# Side-chain substitutions in a minibinder against a metal-sensitive transcriptional regulator

Target, a Desulfovibrionaceae metal-sensitive transcriptional regulator (possibly one domain of it): MKKNASKNSVGDEVRGSSSQHYDPRAGQTQRGGDGAAQDEAPKLDDLQKDVLSRLKRIEGQVRGIQGMVRQGKECEDILIQVKAVSSALKSTTRQVLRRYVRTCHTRAVNAETEEEAAAQLEKTVKILTDFLDK

Starting minibinder: SDDELDEIVELLRGGDIEDALEVAERIVEDDPDSPAARFIRRVLTMVQRGELSESVLEFLWEVMIEDFPDDDEEEREALHRIKEALLDYLASQ

Here is the predicted structure of the unmutated complex.
Amino acid sequence: MKKNASKNSVGDEVRGSSSQHYDPRAGQTQRGGDGAAQDEAPKLDDLQKDVLSRLKRIEGQVRGIQGMVRQGKECEDILIQVKAVSSALKSTTRQVLRRYVRTCHTRAVNAETEEEAAAQLEKTVKILTDFLDK
Amino acid sequence: SDDELDEIVELLRGGDIEDALEVAERIVEDDPDSPAARFIRRVLTMVQRGELSESVLEFLWEVMIEDFPDDDEEEREALHRIKEALLDYLASQ
Repeated sequence: MKKNASKNSVGDEVRGSSSQHYDPRAGQTQRGGDGAAQDEAPKLDDLQKDVLSRLKRIEGQVRGIQGMVRQGKECEDILIQVKAVSSALKSTTRQVLRRYVRTCHTRAVNAETEEEAAAQLEKTVKILTDFLDK
Repeated sequence: SDDELDEIVELLRGGDIEDALEVAERIVEDDPDSPAARFIRRVLTMVQRGELSESVLEFLWEVMIEDFPDDDEEEREALHRIKEALLDYLASQ
């Protein structure tokens, strides 16, 4: 088993040192499955679809809060809805982190060396620390 | 083996992180290709070095258990007990 080159074994679209890894297609989007050029959006996995669905609902909730403000609703009523949005964002963040952990786990399992596998775990722990403890 | 995983649990509950890591090293030596064994050793190493918080350990472990489809049921249960013992160990530090 060779080194885990992130181009073809995982659908990671990140480029460069932060977001420039490449522009591959590990699975097609449903919208772009009719043989269009490789400029199509990458195929979304179930966790990405779940995150987008959650964000769409949150967008609607925020618009509802805007309406409450315009109507002069009571502060307590508005804050209850703000709290609901905050909780939904926290839950959505956990799903983003879930996908990140699964991606890093897959790379560690497929790693060619113990050093590479340990590095994947260390990256994962750093990200989780930044988002769960800070 | 399940017996060795249970030994890790008991050592962690006794506060013996160094001894638990020695057992994990033996498990890796006996089954070098086991992803679970390698993961346990790496996590125990990080815990020994003080590099994992309870929240990070809990999240990491739960996601990694969910990514082990159709594994041996006894192994899954043993892995869960190890996670709980690790959380208790961290809380006692």

The site is a largely helical surface that combines nonpolar residues (L97, V101, L121, V125, L128, L132) with polar and charged ones (R94, R98, R102, H105, E114, E122, D133). The binder meets it with helix 3, helix 4 and the loop between them. The binder is 93 residues long, so every residue numbered 94 or higher belongs to the target.

The structures and binding effects described here, however plausible, are computed predictions and have not been measured. Each variant is made from the running best, initially the starting design, and compared with it.

## Helix 4 and the nonpolar surface

Variant 1 combines V56F and E66Y in helix 4. V56 rests against V125, L128 and T129, while E66 has no persistent target contact. The substitutions are predicted to reduce affinity sharply. No reliable binding mode emerges, so there are no new contacts to explain the loss or assign it to either change.

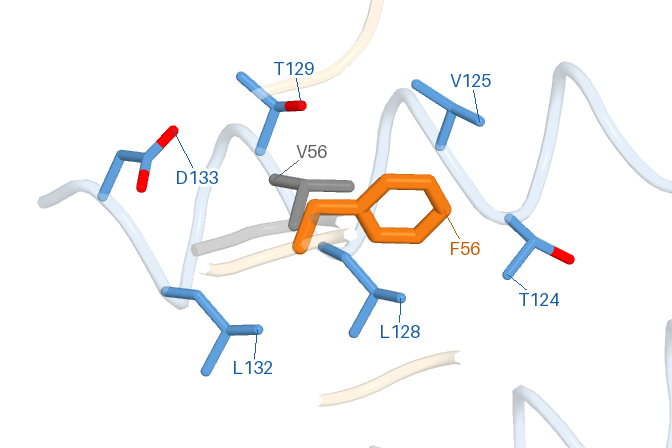
V56F near target V125, L128 and T129, with the old side chain in gray, the new one in orange and target residues in blue. Dashes in these pictures mark polar contacts in a single prediction; the discussion ignores those that don't recur across predictions.

Variant 2 carries L52H, F59L and F68L. Loop residue L52 touches V125; F59, in helix 4, spans R94, L97, R98, V101, L128 and L132; loop residue F68 makes no regular contact. Relative to the running best, the set seems to disfavor complex formation in the model. The binder shifts, H52 loses V125, L59 no longer reaches R94, and L68 stays off the target. Reduced nonpolar coverage at 52 and 59 may be responsible.

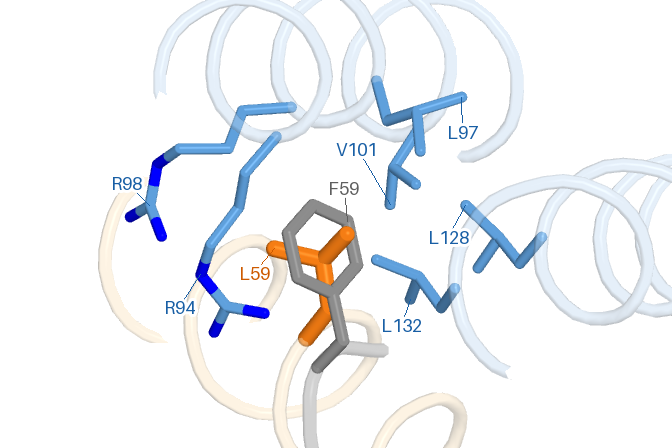
F59L among target R94, L97, R98, V101, L128 and L132.

Variant 3 makes the single substitution L60K, at a helix 4 leucine that contacts V101, L121 and L128. Following L60K, the binder is expected to bind much less tightly, and it cannot be placed on the target with confidence. The likely cause is the cost of burying a charged amine among hydrophobic side chains.

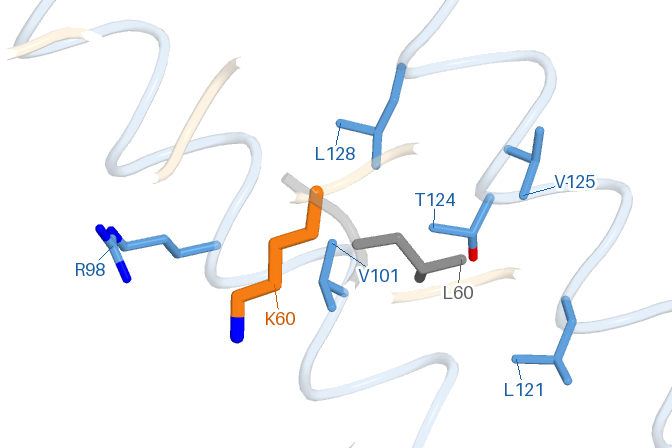
L60K near target V101, L121 and L128.

Variant 4 pairs V63F with E66Y. V63, in helix 4, lies against R98, V101 and R102, whereas E66 is unengaged. Compared with the running best, the pair produces looser predicted binding. F63 keeps R98 and V101 but loses R102, Y66 finds no partner, and binder D67 gains H105. The ring may be too bulky at 63, although this variant does not isolate it.

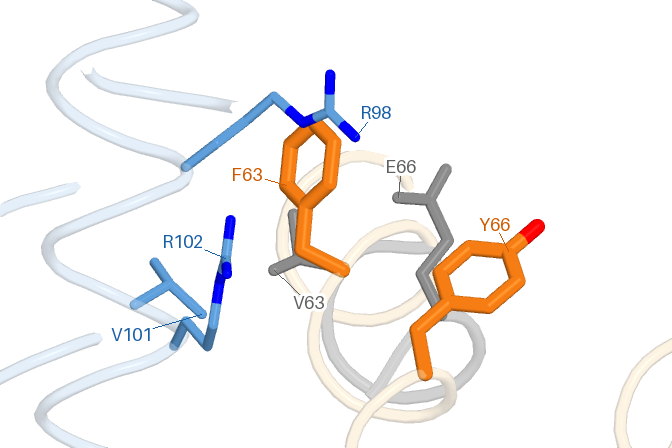
V63F and E66Y with target R98, V101 and R102.

Variant 5 introduces R42M and F59Y. R42, in helix 3, forms a salt bridge with E114 and touches A117 and L121; F59 lies between the target's R94 and L132. Carrying both, the binder forms a modelled interaction weaker than that of the running best. M42 retains only L121. Y59 hydrogen-bonds to the backbone of R94 and R98 but loses V101, and the binder shifts, taking V56 off V125 and T129. The new hydrogen bonds apparently do not repay the lost salt bridge and packing.

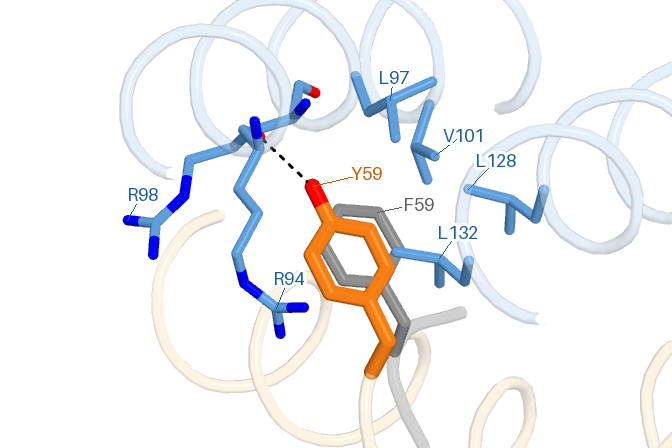
F59Y with target R94, L97, R98, V101, L128 and L132.

Variant 6 contains V56A, V63I and E66D. V56 contacts V125, L128 and T129, V63 contacts R98, V101 and R102, and E66 has no stable partner. With these changes the design is probably a far weaker binder, according to the prediction. No dependable complex is obtained. Alanine may cover too little surface at 56, but the effects cannot be separated.

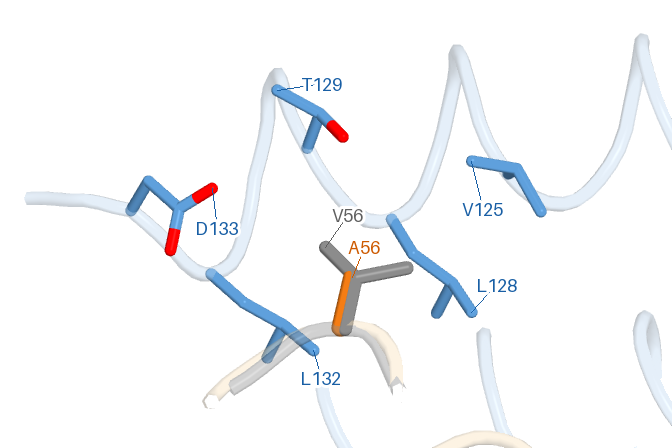
V56A near target V125, L128 and T129.

Variant 7 combines E51W with F59Y. Loop residue E51 only grazes V125, while F59 makes its broad contact around L97, V101 and L128. The substitutions reduce predicted affinity. W51 reaches E122, and Y59 repeats its backbone hydrogen bonds and its loss of V101. The binder again shifts and V56 leaves V125. This recurrence suggests that the tyrosine hydroxyl draws the ring out of its hydrophobic seat, though F59Y is not tested alone.

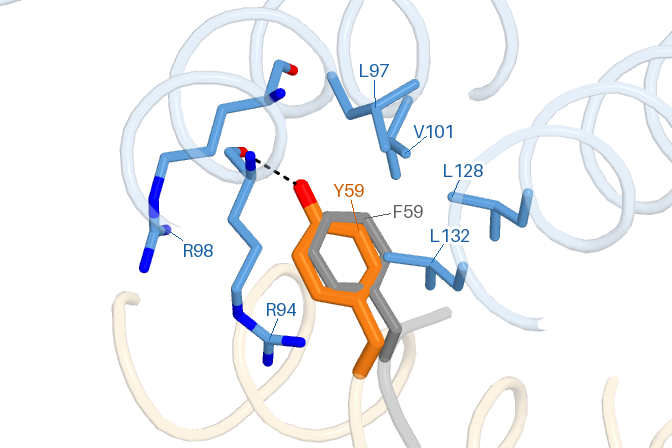
F59Y among target R94, R98, V101 and neighboring leucines.

## Helix 4 facing R98, R102 and H105

Variant 8 carries D67Q and L79V. D67, in helix 4, forms a salt bridge with R102; L79, in helix 5, has no sustained target contact. Relative to the running best, the pair seems to favor complex formation in the model, and both substitutions are carried forward. Q67 lies against R102 and H105, V79 remains off the target, and binder R38 gains a salt bridge with E114. The longer, neutral glutamine may fit better than aspartate, but an indirect contribution from V79 is possible.

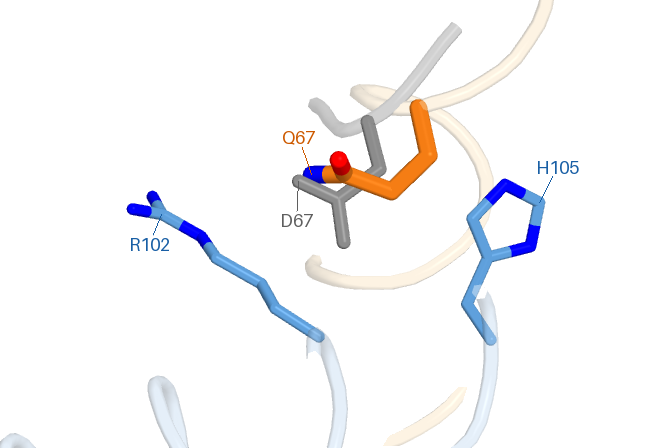
D67Q beside target R102 and H105.

Variant 9 makes the substitution E62Y in helix 4, where glutamate has only marginal contact with R98. Following E62Y, the binder is predicted to bind less tightly. Y62 establishes no lasting contact. The contacts explain little, although removing negative charge near the target's arginines could be unfavorable.

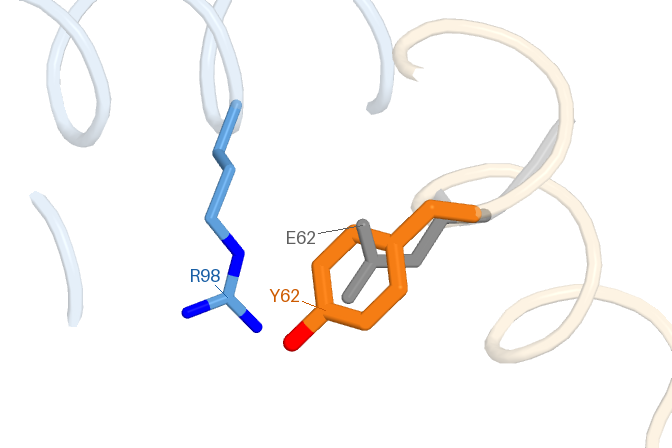
E62Y near target R98.

Variant 10 comprises L57V, V63T and F68L. L57, in helix 4, does not engage the target; in the running best, V63 touches R98 and V101, and F68 touches H105. Together the substitutions produce much looser computed binding. V57 remains unengaged, T63 keeps only V101, L68 loses H105, and binder M64 loses both V101 and H105. A more polar residue at 63 and a smaller one at 68 may jointly loosen this end of the helix.

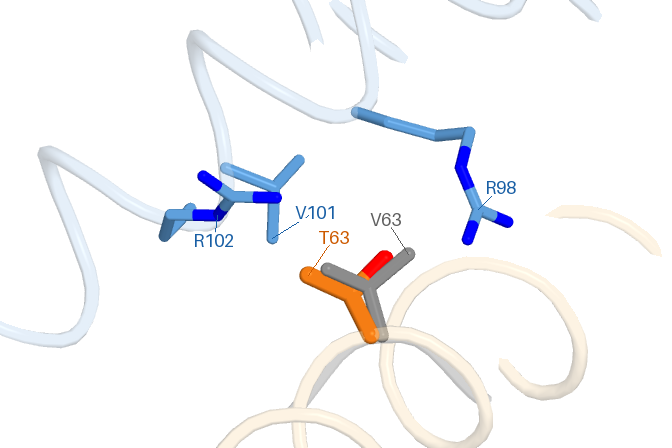
V63T with target R98, V101 and R102.

Variant 11 applies V63F alone, replacing the valine that contacts R98 and V101. Carrying V63F, the binder forms a predicted interaction far weaker than that of the running best. F63 now touches V101, R102 and H105, and binder E62 pairs with R94. However, L60 loses L121, and M64 loses V101 and H105. The ring probably pries its neighbors away from the target, costing more than its own contacts return.

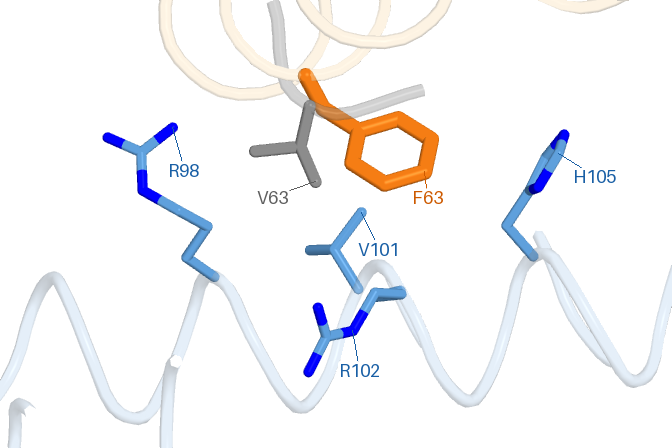
V63F among target R98, V101, R102 and H105.

## Helix 3, helix 4 and the connecting loop

Variant 12 makes the substitution R38N in helix 3, where arginine forms a salt bridge with E114. Carrying R38N, the design is probably a stronger binder in the model, and it becomes the running best. N38 merely brushes E114, so the contacts do not explain the gain. Because binder R41 and R42 already pair with that glutamate, another arginine may be redundant or crowd them.

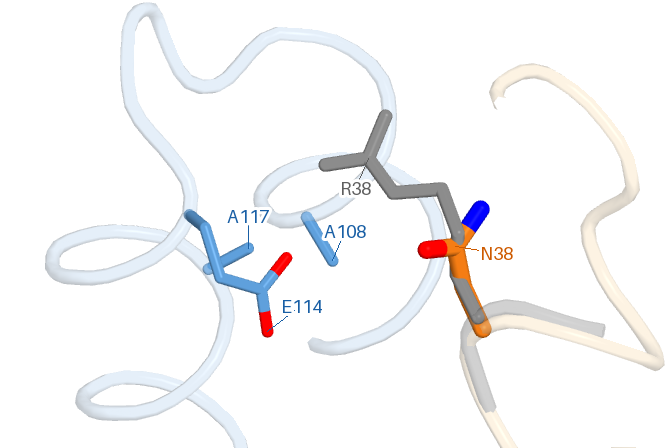
R38N near target A108, E114 and A117.

Variant 13 introduces S55D, V63I and M64K, all in helix 4. S55 hydrogen-bonds to D133, V63 touches R98 and V101, and M64 touches V101 and H105. The substitutions are predicted to reduce affinity. I63 and K64 keep the same partners, but D55 only skims L132, and both it and binder S53 lose D133. Repulsion between the aspartates or a charge placed against V101 could each contribute.

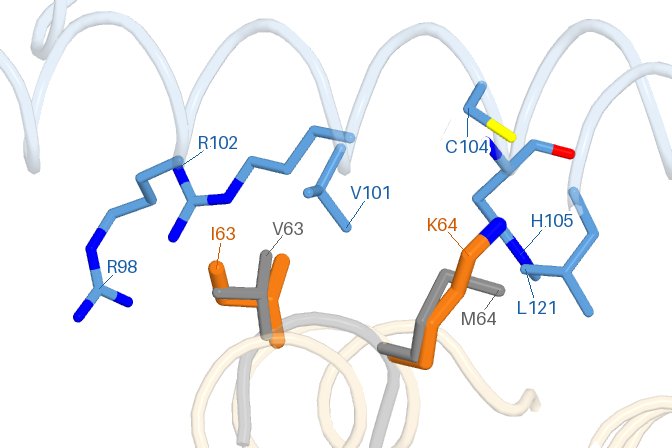
V63I and M64K with target R98, V101 and H105.

Variant 14 carries V43I, M46Q and F59W. In helix 3, V43 lightly touches L121, and M46 covers L121, E122 and V125; F59 occupies its usual site. Relative to the running best, the set is computed to disfavor complex formation strongly. I43 gains firmer contact with L121 and W59 keeps all the partners of phenylalanine, but Q46 retains only E122. A polar amide probably suits L121 and V125 poorly, although strain from the larger residues cannot be excluded.

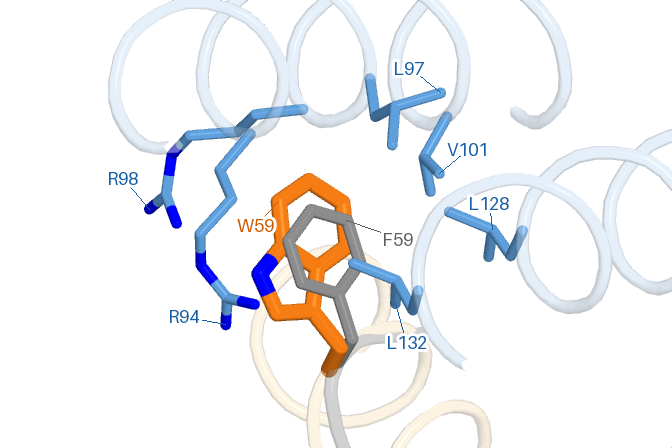
F59W among target R94, L97, R98, V101, L128 and L132.

Variant 15 combines R42H, L52A and V56I. R42 pairs with E114 and touches L121, L52 touches V125, and V56 now contacts L128 and T129. Following these changes, the binder is expected to bind far less tightly. H42 contacts A108 and L121, A52 loses V125, and I56 keeps only L128. Both position 42 and R41 lose their salt bridges with E114, and S53 loses D133. New contacts from N38 to V109 and from E62 to R94 apparently cannot compensate.

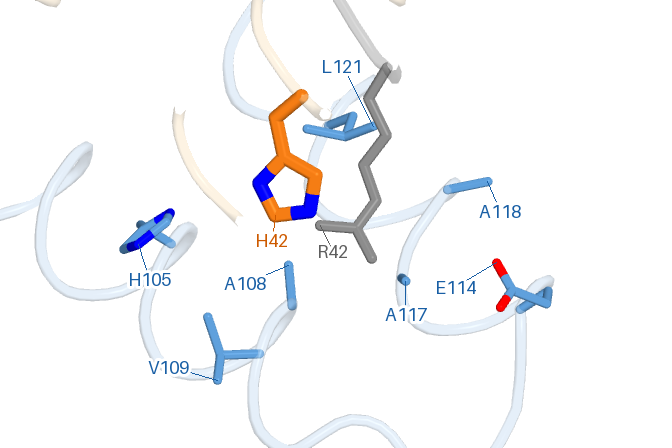
R42H near target A108, E114 and L121.

Variant 16 makes the substitution P35E in helix 3, where proline has slight contact with H105. Compared with the running best, P35E produces essentially equivalent predicted binding and is not retained. E35 hydrogen-bonds to H105 and touches V109, and V56 regains V125. The cost of desolvating and ordering the glutamate may offset these additions.

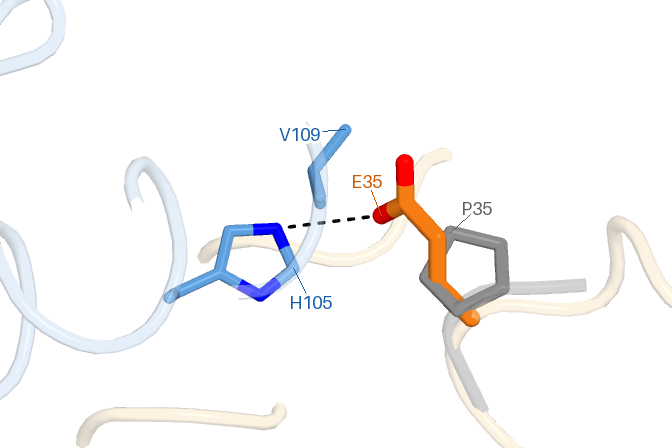
P35E beside target H105 and V109.

Variant 17 applies R42A alone, removing the arginine that pairs with E114 and lies against L121. Carrying R42A, the binder forms a modelled interaction much weaker than that of the running best. A42 scarcely reaches L121, and R41 no longer lies closely against E114. Arginine probably serves twice here, supplying a charge for E114 and a long aliphatic stem for L121, consistent with the losses in variants containing R42M and R42H.

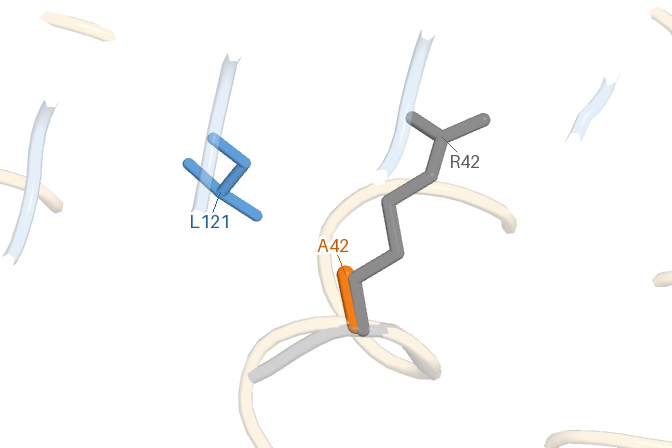
R42A near target L121, with the old binder superimposed on the new pose.

Variant 18 carries T45V, M46L and S53R. T45, in helix 3, has no consistent target contact; M46 covers L121, E122 and V125; loop residue S53 hydrogen-bonds to D133. The resulting design is probably a stronger binder by prediction, and all three substitutions are kept. V45 stays off the target and L46 preserves the methionine's contacts. R53 sits near the like-charged K134, both serine hydrogen bonds to D133 disappear, and V56 loses T129. These contacts do not account for the gain, which might reflect the less flexible leucine or better packing within the binder.

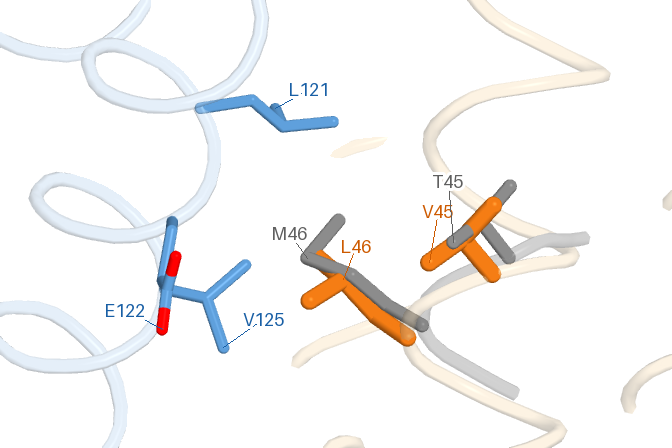
M46L and T45V with target L121, E122 and V125.

Variant 19 makes the substitution V56Y, at a valine that now contacts only L128. V56Y is predicted to be roughly neutral with respect to affinity and is not retained. Y56 reaches V125 as well as L128, and R42 gains A117, but F39 loses L121, L46 loses E122 and L52 loses V125. Gains and losses appear to cancel. An aromatic ring is thus tolerated in this background, so bulk alone may not explain variant 1.

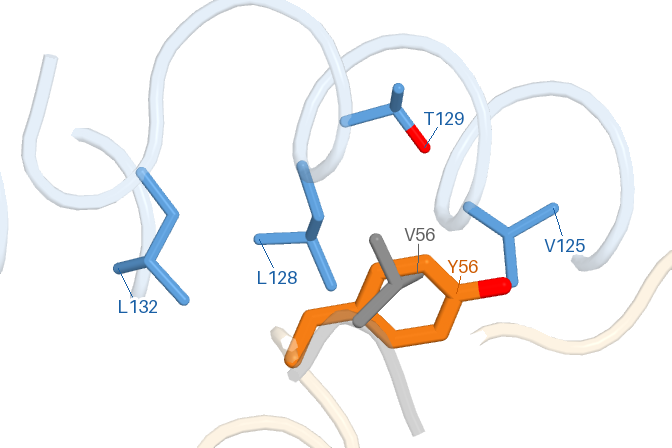
V56Y near target V125 and L128, with the old binder superimposed on the new pose.

## The interface as a whole

The best design is variant 18, which differs from the start by R38N, T45V, M46L, S53R, D67Q and L79V. It is predicted to bind far better than the starting design, with a confidently modelled interface.

Its sequence: SDDELDEIVELLRGGDIEDALEVAERIVEDDPDSPAANFIRRVLVLVQRGELRESVLEFLWEVMIEQFPDDDEEEREAVHRIKEALLDYLASQ

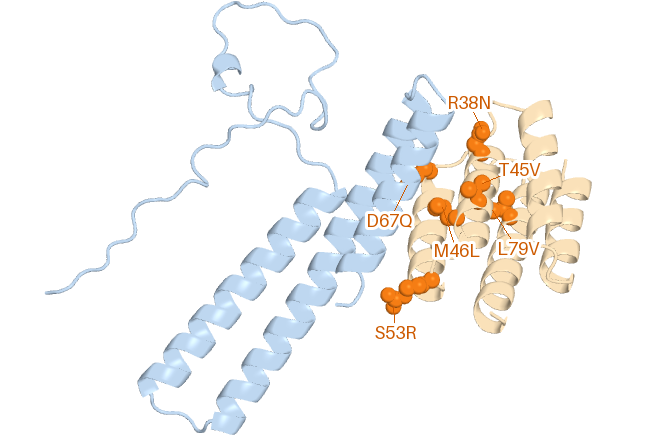
The final complex, with the target in pale blue, the binder in pale orange and side chains that differ from the start as orange spheres.

The predictions favor a continuous nonpolar face on the binder: phenylalanine at 59 between target R94 and L132, leucine at 60 against V101, L121 and L128, and leucines at 46 and 52 over V125. They favor a compact valine at 63, leaving room for M64 to reach V101 and H105, while position 56 accepts valine or tyrosine. The evidence is most direct at 60 and 63; the preferences at 46, 52, 59 and 64 rest on combined substitutions.

At the margins, the predictions favor arginine at 42, paired with target E114 alongside R41, but asparagine over arginine at 38. They also favor glutamate over tyrosine at 62, and the best design has Q67 and F68 beside H105. They disfavor a charge at 60, an aromatic ring at 63, truncation of R42 and, less certainly, polar groups in the nonpolar face. Added salt bridges or hydrogen bonds do not by themselves improve predicted binding, particularly when the surrounding hydrophobic packing is disturbed.